# Fitting a minibinder to a Nocardioides glycosyltransferase-like protein

The target is a glycosyltransferase subfamily 4-like N-terminal domain-containing protein from Nocardioides: MRIVHVSDCYLPRLGGIEIHLRDLVQHQRAEGHDPHVITTTPAASDVVDEPWVHRVHATTGPLGGLVRADADLRRLLEDLAPDVVHVHVSVLSPFASTAARRASWLGFATLVTVHSMWSRLGPLPATAHALLRLGSWPLAWSAVSEPAAAPLRRMLGPGTPVHVLPNAVDPASWRPGRVPVAPAVPTVVSVMRMTRTKRTLPLARILLDVRRRVPAEVPLRAVVVGDGPQRPALERLLRRHRMDDWVELPGRLDRTEIGRVLADASVFVAPAELESFGIAALEARTAGLPVVASSLSGVTEFVQHEREGLLGATDGMLATHIARLLTDVSLRERIAQHNATVPPRHDWVEARRRTHELYAEATATARTPVRGLPRVSAA

The starting design is a 63-residue minibinder: MSEEEREFIEDFFHFTAIALMAAYLARADSADDDDDDDDLEKAGENLVAKLRRMARIKRRLLS

A model of the two together, with the target as the first chain:
Amino acid sequence: MRIVHVSDCYLPRLGGIEIHLRDLVQHQRAEGHDPHVITTTPAASDVVDEPWVHRVHATTGPLGGLVRADADLRRLLEDLAPDVVHVHVSVLSPFASTAARRASWLGFATLVTVHSMWSRLGPLPATAHALLRLGSWPLAWSAVSEPAAAPLRRMLGPGTPVHVLPNAVDPASWRPGRVPVAPAVPTVVSVMRMTRTKRTLPLARILLDVRRRVPAEVPLRAVVVGDGPQRPALERLLRRHRMDDWVELPGRLDRTEIGRVLADASVFVAPAELESFGIAALEARTAGLPVVASSLSGVTEFVQHEREGLLGATDGMLATHIARLLTDVSLRERIAQHNATVPPRHDWVEARRRTHELYAEATATARTPVRGLPRVSAA
Amino acid sequence: MSEEEREFIEDFFHFTAIALMAAYLARADSADDDDDDDDLEKAGENLVAKLRRMARIKRRLLS
């Protein structure tokens, strides 16, 4: 089938949506489908895109730019004539949200997947629904985890189903051949976009607390992979507390480089409370690392407390859990053994099956275009 | 009211609401320090109030 994916965020930008979408497209192509990506993310200056990647000049602000991007989207949908449109939304995603409305009202089978947590937006989702009547759009809704689905169900009401469509890992890319041997220097790793919602600065405070809990004579390392707006503030905080001699900030790393960092680590930390799924934590679990994460996050889809890692609702609990895993060799090794030998259920076989099941739901939900809206024949 | 006029009104409120929400949420996502929390909370309240007024206006125009 021809599938048109729509996302504001795509490669070369790195993040959960971008990586998932690249991998999903690759798997769909390998199965003989014809997936395309329409995105507002600019191309890298020296990279030639694959022929199925369509870049739209989405403006990063003004209303006129969104109107222009909508017009470009409509032309692409008419030209591609997809069997299904799969829209990927973070908190809002202006282009993708517009595409969800446009594609569904033009009569395309449309699936929306929400990749973010809407739980702390106050009255904004309900207000947007009241104004835009989101539940009346003839499309199927999904979210990447139960925690991500819950606020969406509340916004849309009981008459509009919201399905769970988890992200996936390729176990062959991450599973170790044997139970990992912990490094001589206990090492904490985190992988994140460095933003307020990922709790970059609280992570530094958690690491400071961990240093104070672990005996001073025990050397420690921490590696915080990623980049983002909070990197300068993070650097200043680390220098102020003299943590820059043991906390390394290597910047953005590719999949192979991240794999090497995980192989040399003792504990993976996901401190975000608004983590809708946590692909990096799933990858770390698959690599055999114990995972410490917020009990409020979507990481709970694949981490059970004291089985794949340790879950905590507060920064103090997270620091306690990290320190415990750095010093209690028996506990760390039991969790690492489990993670190295018990693959997560969230693999690409299950993800593809579930995705195409929801495409059938979207097809059943599709409607005749509303009169007065553009159609393929009106072009 | 014609169908073209109704569609224009729906598009206008959609694009305007999306643009306003996007500007607010981009500001929230790019906030680099905790000192902006009170200002951001007030901006959120003002956005919600504006969207509610827009919903009332839209209802009157389409009624």
């Amino acid at each position: 089938m021809r599938i048109v994916h729509v996302s504001d965020c795509y490669l070369p930008r790195l993040g959960g949506i971008e990586i998932h979408l690249r991998d999903l497209v690759q798997h769909q192509r390998a199965e003989g489908h014809d997936p395309h990506v329409i995105t507002t993310t600019p191309a890298a200056s020296d990279v030639v895109d694959e022929p199925w990647v369509h870049r739209v000049h989405a403006t990063t602000g003004p209303l006129g730019g969104l109107v222009r991007a909508d017009a470009d989207l409509r032309r692409l949908l008419e030209d591609l004539a997809p069997d299904v449109v799969h829209v990927h939304v973070s908190v809002l995603s202006p282009f993708a949200s517009t595409a969800a409305r446009r594609a569904s009202w033009l009569g395309f089978a449309t699936l929306v997947t929400v990749h973010s947590m809407w739980s702390r937006l106050g009255p904004l989702p309900a207000t947007a629904h009241a104004l835009l009547r989101l539940g009346s759009w003839p499309l199927a809704w999904s979210a990447v985890s139960e925690p991500a689905a819950a606020p969406l169900r509340r916004m849309l009401g009981p008459g509009t189903p919201v399905h769970v469509l988890p992200n996936a890992v390729d176990p062959a890319s991450w599973r170790p051949g044997r139970v990992p041997v912990a490094p001589a220097v206990p090492t904490v790793v985190s992988v994140m976009r460095m933003t307020r919602t990922k709790r970059t600065l609280p992570l530094a405070r958690i690491l400071l607390d961990v240093r104070r809990r672990v005996p001073a004579e025990v050397p420690l390392r921490a590696v915080v992979v990623g980049d983002g707006p909070q990197r300068p503030a993070l650097e200043r905080l680390l220098r102020r507390h003299r943590m820059d001699d043991w906390v390394e900030l290597p910047g953005r790393l590719d999949r192979t480089e991240i794999g090497r960092v995980l192989a040399d680590a003792s504990v993976f930390v996901a401190p975000a409370e608004l983590e809708s799924f946590g692909i990096a934590a799933l990858e770390a679990r698959t690599a055999g690392l114990p995972v410490v994460a917020s009990s409020l996050s979507g990481v709970t889809e694949f981490v059970q407390h004291e089985r794949e890692g340790l879950l905590g609702a507060t920064d103090g609990m997270l620091a306690t859990h990290i320190a415990r895993l750095l010093t209690d060799v028996s506990l760390r090794e039991r969790i690492a053994q489990h993670n190295a030998t018990v693959p997560p259920r969230h693999d690409w076989v299950e993800a593809r099956r579930r995705t195409h099941e929801l495409y059938a739901e979207a097809t059943a939900t599709a409607r005749t275009p509303v009169r007065g809206l553009p159609r393929v024949s009106a072009a | 009211m014609s169908e073209e006029e109704r569609e224009f009104i729906e598009d206008f409120f959609h694009f305007t609401a999306i643009a306003l929400m996007a500007a607010y949420l981009a500001r929230a996502d790019s906030a680099d320090d905790d000192d902006d929390d009170d200002d951001l909370e007030k901006a959120g309240e003002n956005l919600v109030a504006k969207l509610r007024r827009m919903a009332r206006i839209k209802r009157r125009l389409l009624s």

The site is largely helical and hydrophobic. The binder's first helix meets target Leu63, Leu66 and Val67, the loop residues Val91 and Leu92, and a basic patch at Arg101 and Arg102. Its second helix lies along target Pro123, Leu124, Thr127 and Leu131.

All structures and effects on binding described here come from computation, with no experiment behind them.

## The charged margins

What happens when p.Asp33Gly/p.Arg52Glu changes the binder's loop and second helix?

Predicted affinity decreases sharply relative to the starting design. Binder position 33 only grazes target Arg196, before and after. Binder Arg52 brushes target Pro123 and Thr127, and Glu52 brushes just Thr127. Elsewhere, binder Phe15 loses target Leu66, and binder Leu51 loses target Leu131. A looser loop or the charge reversal may shift the helices, but the direct contacts explain little.

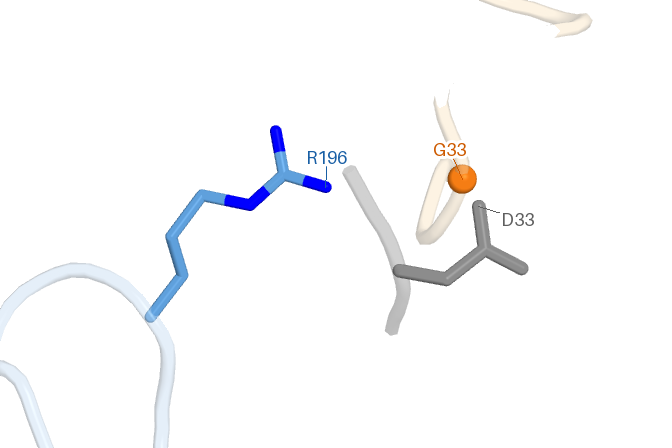
The p.Asp33Gly swap beside target Arg196, with the old side chain gray, the new one orange and target residues blue. Only one of the repeated predictions is pictured each time, with dashes for its possible hydrogen bonds; a bond that most other predictions lack is treated as absent in the text.

How does the starting design respond to p.Glu7Met/p.Met21Ala, both in its first helix?

This design is expected to be a weaker binder. Binder Glu7 forms a salt bridge with target Arg102, whereas the uncharged Met7 rests against target Trp105. Binder Met21 spans target Leu92, Leu124 and Ala128, but the short Ala21 reaches only Leu92. Either the missing charge pair or the reduced hydrophobic contact could be responsible.

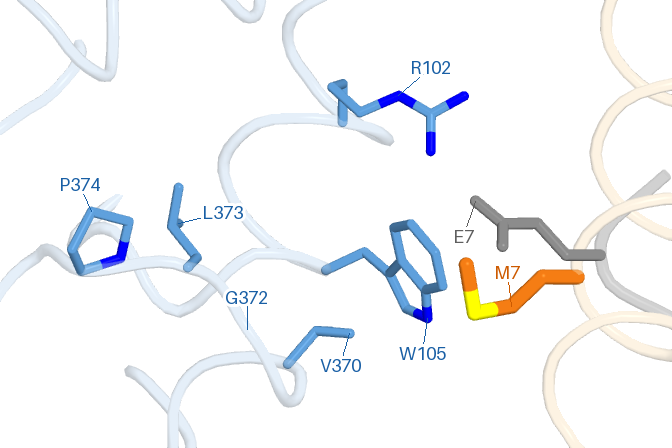
The p.Glu7Met swap, with target Arg102, Trp105, Leu373 and Pro374.

What does p.Glu7Arg/p.Ala17Glu do to the same helix?

The modelled interface deteriorates greatly against the start, and the binder cannot be placed reliably, so its new contacts are unknown. Binder Arg7 would bring a positive charge toward target Arg102, and binder Glu17 would put an acid where alanine skims target Leu131 and Leu132. Repulsion and a partly buried charge are both plausible costs.

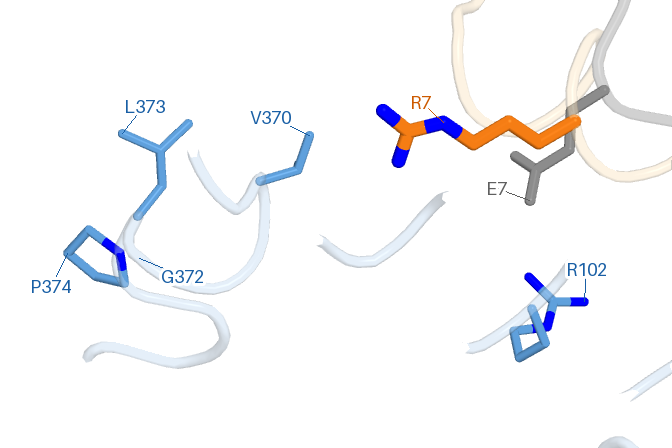
The p.Glu7Arg swap, with target Arg102, Val370, Leu373 and Pro374.

Where does p.Glu10Gln/p.Asp34Glu, in the first helix and the loop, leave the binder?

It is predicted to bind much more weakly, and the start remains the best design so far. Binder Glu10 lightly touches target Arg101, while Gln10 lightly touches both Arg101 and Trp105. Neither acid at binder position 34 holds a lasting target contact. Removing a negative charge near the basic patch may matter, though the contacts do not account for so large a change.

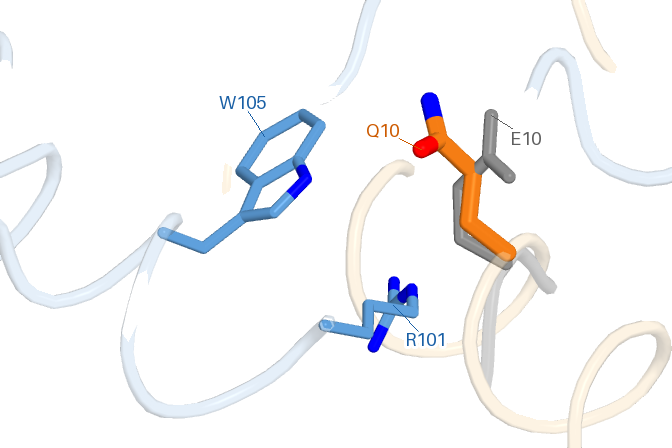
The p.Glu10Gln swap, with target Arg101 and Trp105.

## The target loop around Leu92

What follows from p.Ala22Thr/p.Asp29Leu, farther along the first helix?

Predicted affinity increases, making this the best design so far, and both swaps are carried forward. Binder Ala22 hardly reaches target Leu92 and Pro94, but Thr22 sits against both. Binder Asp29 has only a glancing contact with target Thr197, whereas Leu29 meets target Leu92.

Binder Ala26 also gains contact with that leucine as binder Leu25 loses it. Binder His14 gains target Leu132 but gives up its hydrogen bond to target Thr98, and binder Leu51 leaves target Leu131. Fuller coverage of the hydrophobic loop probably outweighs these losses, though neither swap can be credited alone.

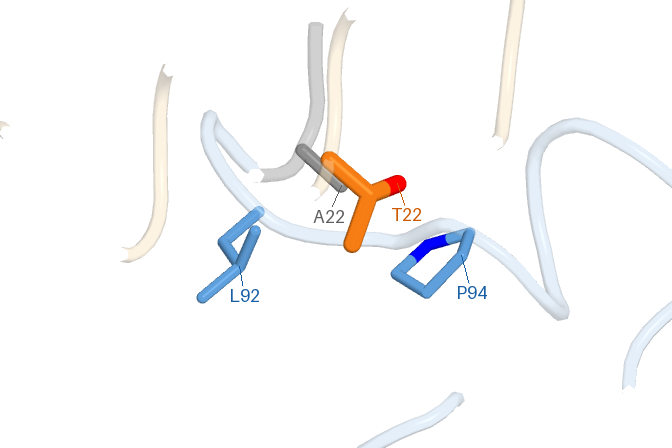
The p.Ala22Thr swap, with target Leu92 and Pro94.

## The target's helical surfaces

How does p.Phe15Met/p.Leu47Trp, with a swap in each helix, compare with the best design so far?

The result is expected to be a far weaker binder. Binder Phe15 lies against target Leu63, Leu66, Val67, Asp70 and Thr98, and Met15 keeps all but Leu63. Binder Leu47 contacts target Leu124, while the bulkier Trp47 finds no stable partner on the target.

Binder Leu51 regains target Leu131, but binder His14, Ala17 and Val48 lose their packing against target Thr98, Leu132 and Leu124, respectively. Such scattered losses suggest that both helices sit less snugly.

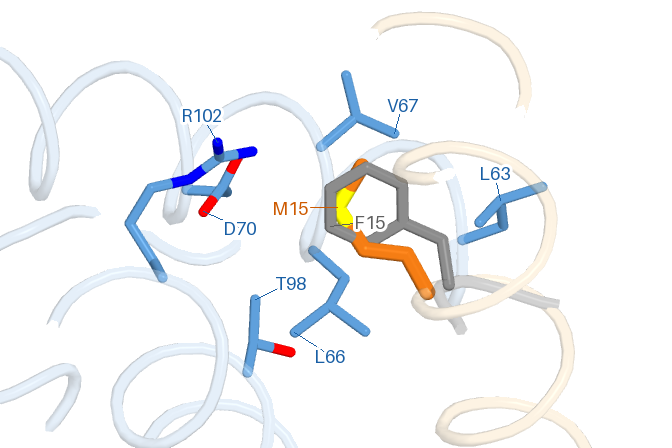
The p.Phe15Met swap, with target Leu63, Leu66, Val67, Asp70 and Thr98.

What is the effect of p.Glu7His/p.Leu51Pro?

Predicted affinity decreases steeply, and no trustworthy bound arrangement emerges. In the best design so far, binder Glu7 pairs with target Arg101 and Arg102, and binder Leu51 leans on target Thr127. Histidine lacks the negative charge for those salt bridges. Proline lacks a backbone amide hydrogen and may disrupt the second helix. Either could contribute.

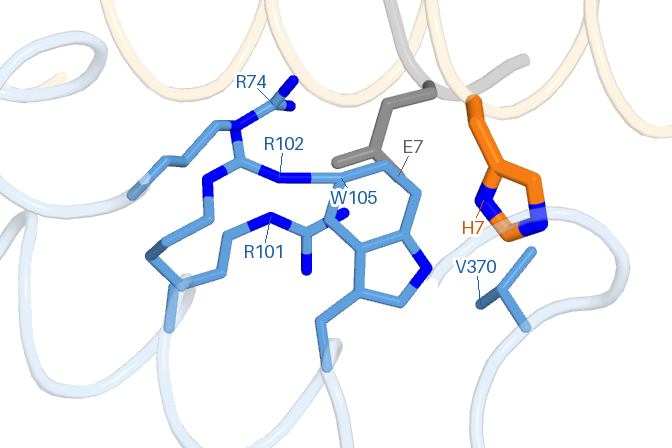
The p.Glu7His swap, with target Arg74, Arg101, Arg102 and Trp105.

How does the design fare when p.Phe15Leu/p.Val48Leu puts a leucine in each helix?

The modelled interface deteriorates relative to the best design so far. Binder Leu48 keeps the valine's target partners, Pro123, Leu124 and Thr127. Binder Leu15, however, retains only target Val67 and Thr98, losing Leu63, Leu66 and Asp70. This hints that the breadth of the phenyl ring matters as well as its hydrophobicity, although an effect at position 48 cannot be excluded.

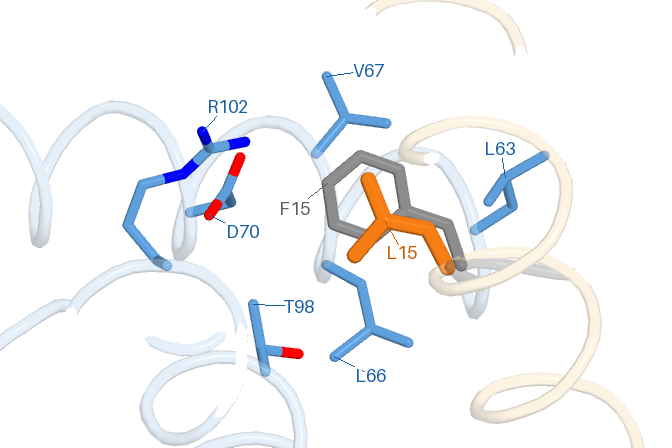
The p.Phe15Leu swap, with target Leu63, Leu66, Val67, Asp70 and Thr98.

What comes of p.Phe15His/p.Thr22Met in the first helix?

This design is predicted to bind more weakly than the best design so far. Binder His15 touches target Val67 and Asp70 and hydrogen-bonds to the latter, but loses Leu63, Leu66 and Thr98. Binder Met22 keeps target Leu92 and Pro94 and adds Ser93. Meanwhile, binder Ala19 gains target Leu63, and binder Val48 loses target Leu124. The new hydrogen bond seems insufficient to replace the lost nonpolar contact, though Met22 may share responsibility.

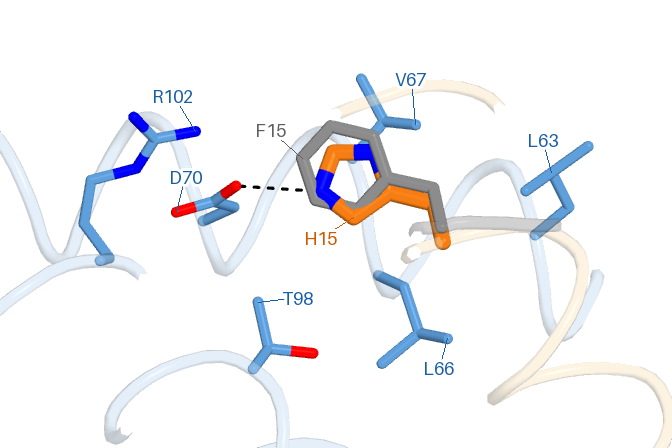
The p.Phe15His swap, with target Leu63, Leu66, Val67, Asp70 and Thr98.

What happens with p.Phe15Val/p.Leu51His?

A much weaker binder than the best design so far is expected, with a placement too uncertain to read contacts from. Binder Val15 is probably too short to cover the phenylalanine's patch, and its branched side chain suits helices less well. Binder His51 puts a polar ring where leucine meets target Thr127. Their effects cannot be separated.

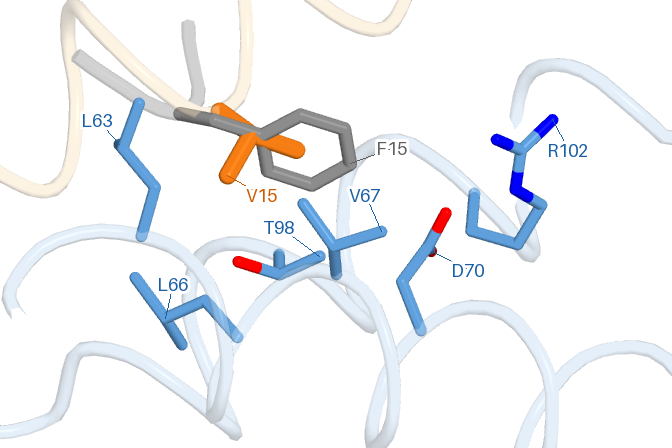
The p.Phe15Val swap, with target Leu63, Leu66, Val67, Asp70 and Thr98.

## The centre and rim of the interface

What does p.Ile18Met/p.Ala28Tyr do in the first helix?

The modelled interface improves, so this becomes the best design so far and both swaps are kept. Binder Met18 contacts the same target residues as Ile18: Leu66, Pro94 and Ser97. Binder Ala28 has no consistent target contact, whereas Tyr28 hydrogen-bonds to the backbone of target Arg120 and lies against Leu121.

Binder His14 recovers its hydrogen bond to target Thr98 but leaves Leu132, while binder Thr22 and Ala26 lose target Pro94 and Leu92, respectively. Tyrosine's reach into another target loop is a plausible source of the gain, but the flexible methionine may also fit better.

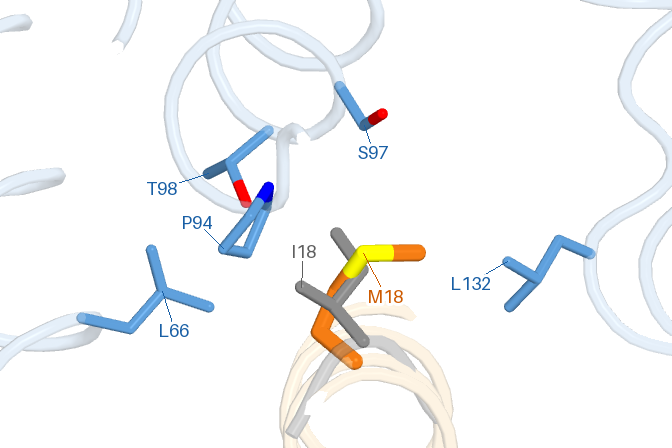
The p.Ile18Met swap, with target Leu66, Pro94, Ser97, Thr98 and Leu132.

How does that design respond to p.Glu3Pro/p.Ala26Arg, toward opposite ends of the first helix?

Predicted affinity is essentially unchanged, and neither swap is kept. Binder Glu3 just brushes target Pro374, and Pro3 has no persistent contact. Binder Arg26 turns alanine's faint touch on target Leu92 into packing and hydrogen-bonds to the backbone of target Thr60. However, binder Glu10 loses target Trp105 and binder Leu25 loses target Leu124, so gains and losses may cancel.

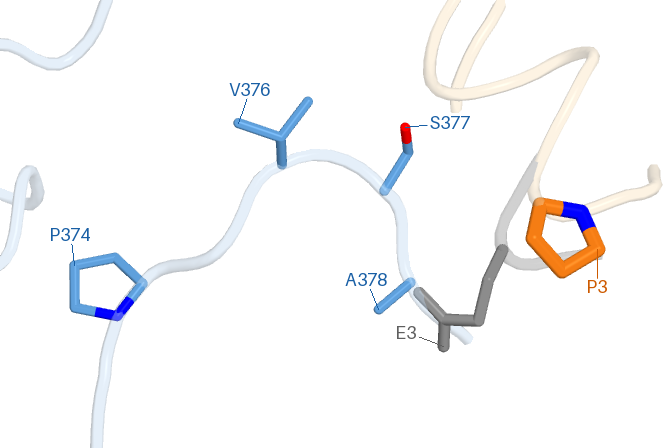
The p.Glu3Pro swap, with target Pro374, Val376, Ser377 and Ala378.

What if the pairing is p.Glu3Pro/p.Val48Ile?

The modelled interface stays about level with the best design so far, which is retained. Binder Pro3 again makes no lasting contact. In the second helix, binder Ile48 keeps target Pro123 and Leu124 but loses Thr127. Both swaps appear tolerated, perhaps because one is peripheral and the other preserves a branched hydrophobic side chain.

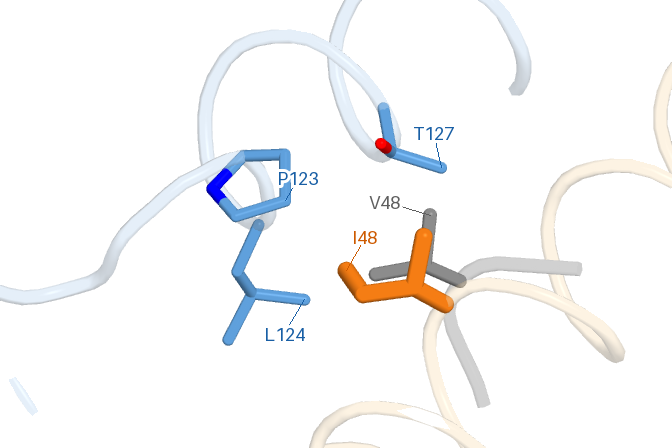
The p.Val48Ile swap, with target Pro123, Leu124 and Thr127.

## The whole interface

The best design overall carries p.Ile18Met/p.Ala22Thr/p.Ala28Tyr/p.Asp29Leu and is predicted to bind more tightly than the start, with a confidently modelled interface: MSEEEREFIEDFFHFTAMALMTAYLARYLSADDDDDDDDLEKAGENLVAKLRRMARIKRRLLS

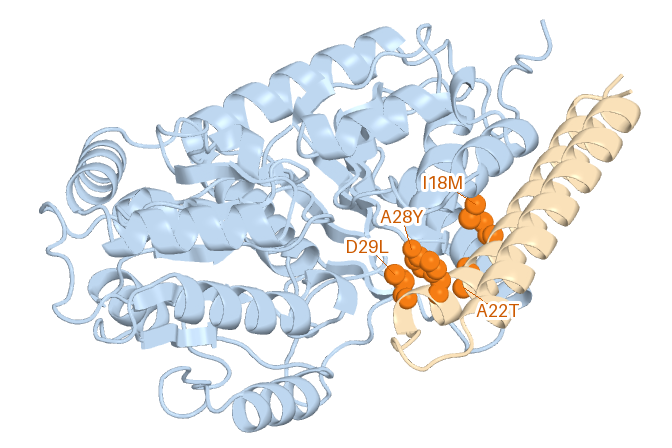
The whole final complex, with the target pale blue, the binder pale orange and side chains that differ from the start as orange spheres.

The predictions favor a broad hydrophobic face with acidic residues at one end, although paired swaps make each position's preference an inference. On the binder's first helix, Glu7 and Asp11 supply negative charge to the patch formed by target Arg74, Arg101 and Arg102. Binder His14 hydrogen-bonds to target Thr98, binder Phe15 provides a wide nonpolar ring, and Met18 and Met21 provide long hydrophobic side chains.

Toward the target loops, the predictions favor binder Thr22, Leu25 and Leu29 covering target Val91 and Leu92, with binder Tyr28 reaching target Arg120 and Leu121. On the binder's second helix, aliphatic side chains at 47, 48 and 51 cover target Pro123, Leu124 and Thr127, while binder Met54, Ala55 and Lys58 gather around target Leu131.

The predictions argue against removing the acid at binder position 7, replacing Phe15, shortening Met21, adding charge at 17, or placing tryptophan at 47 or proline or histidine at 51. Even swaps among the lightly engaged charged residues at 10, 33, 34 and 52 accompany large predicted losses, so sparse contact does not guarantee that a position is free to change.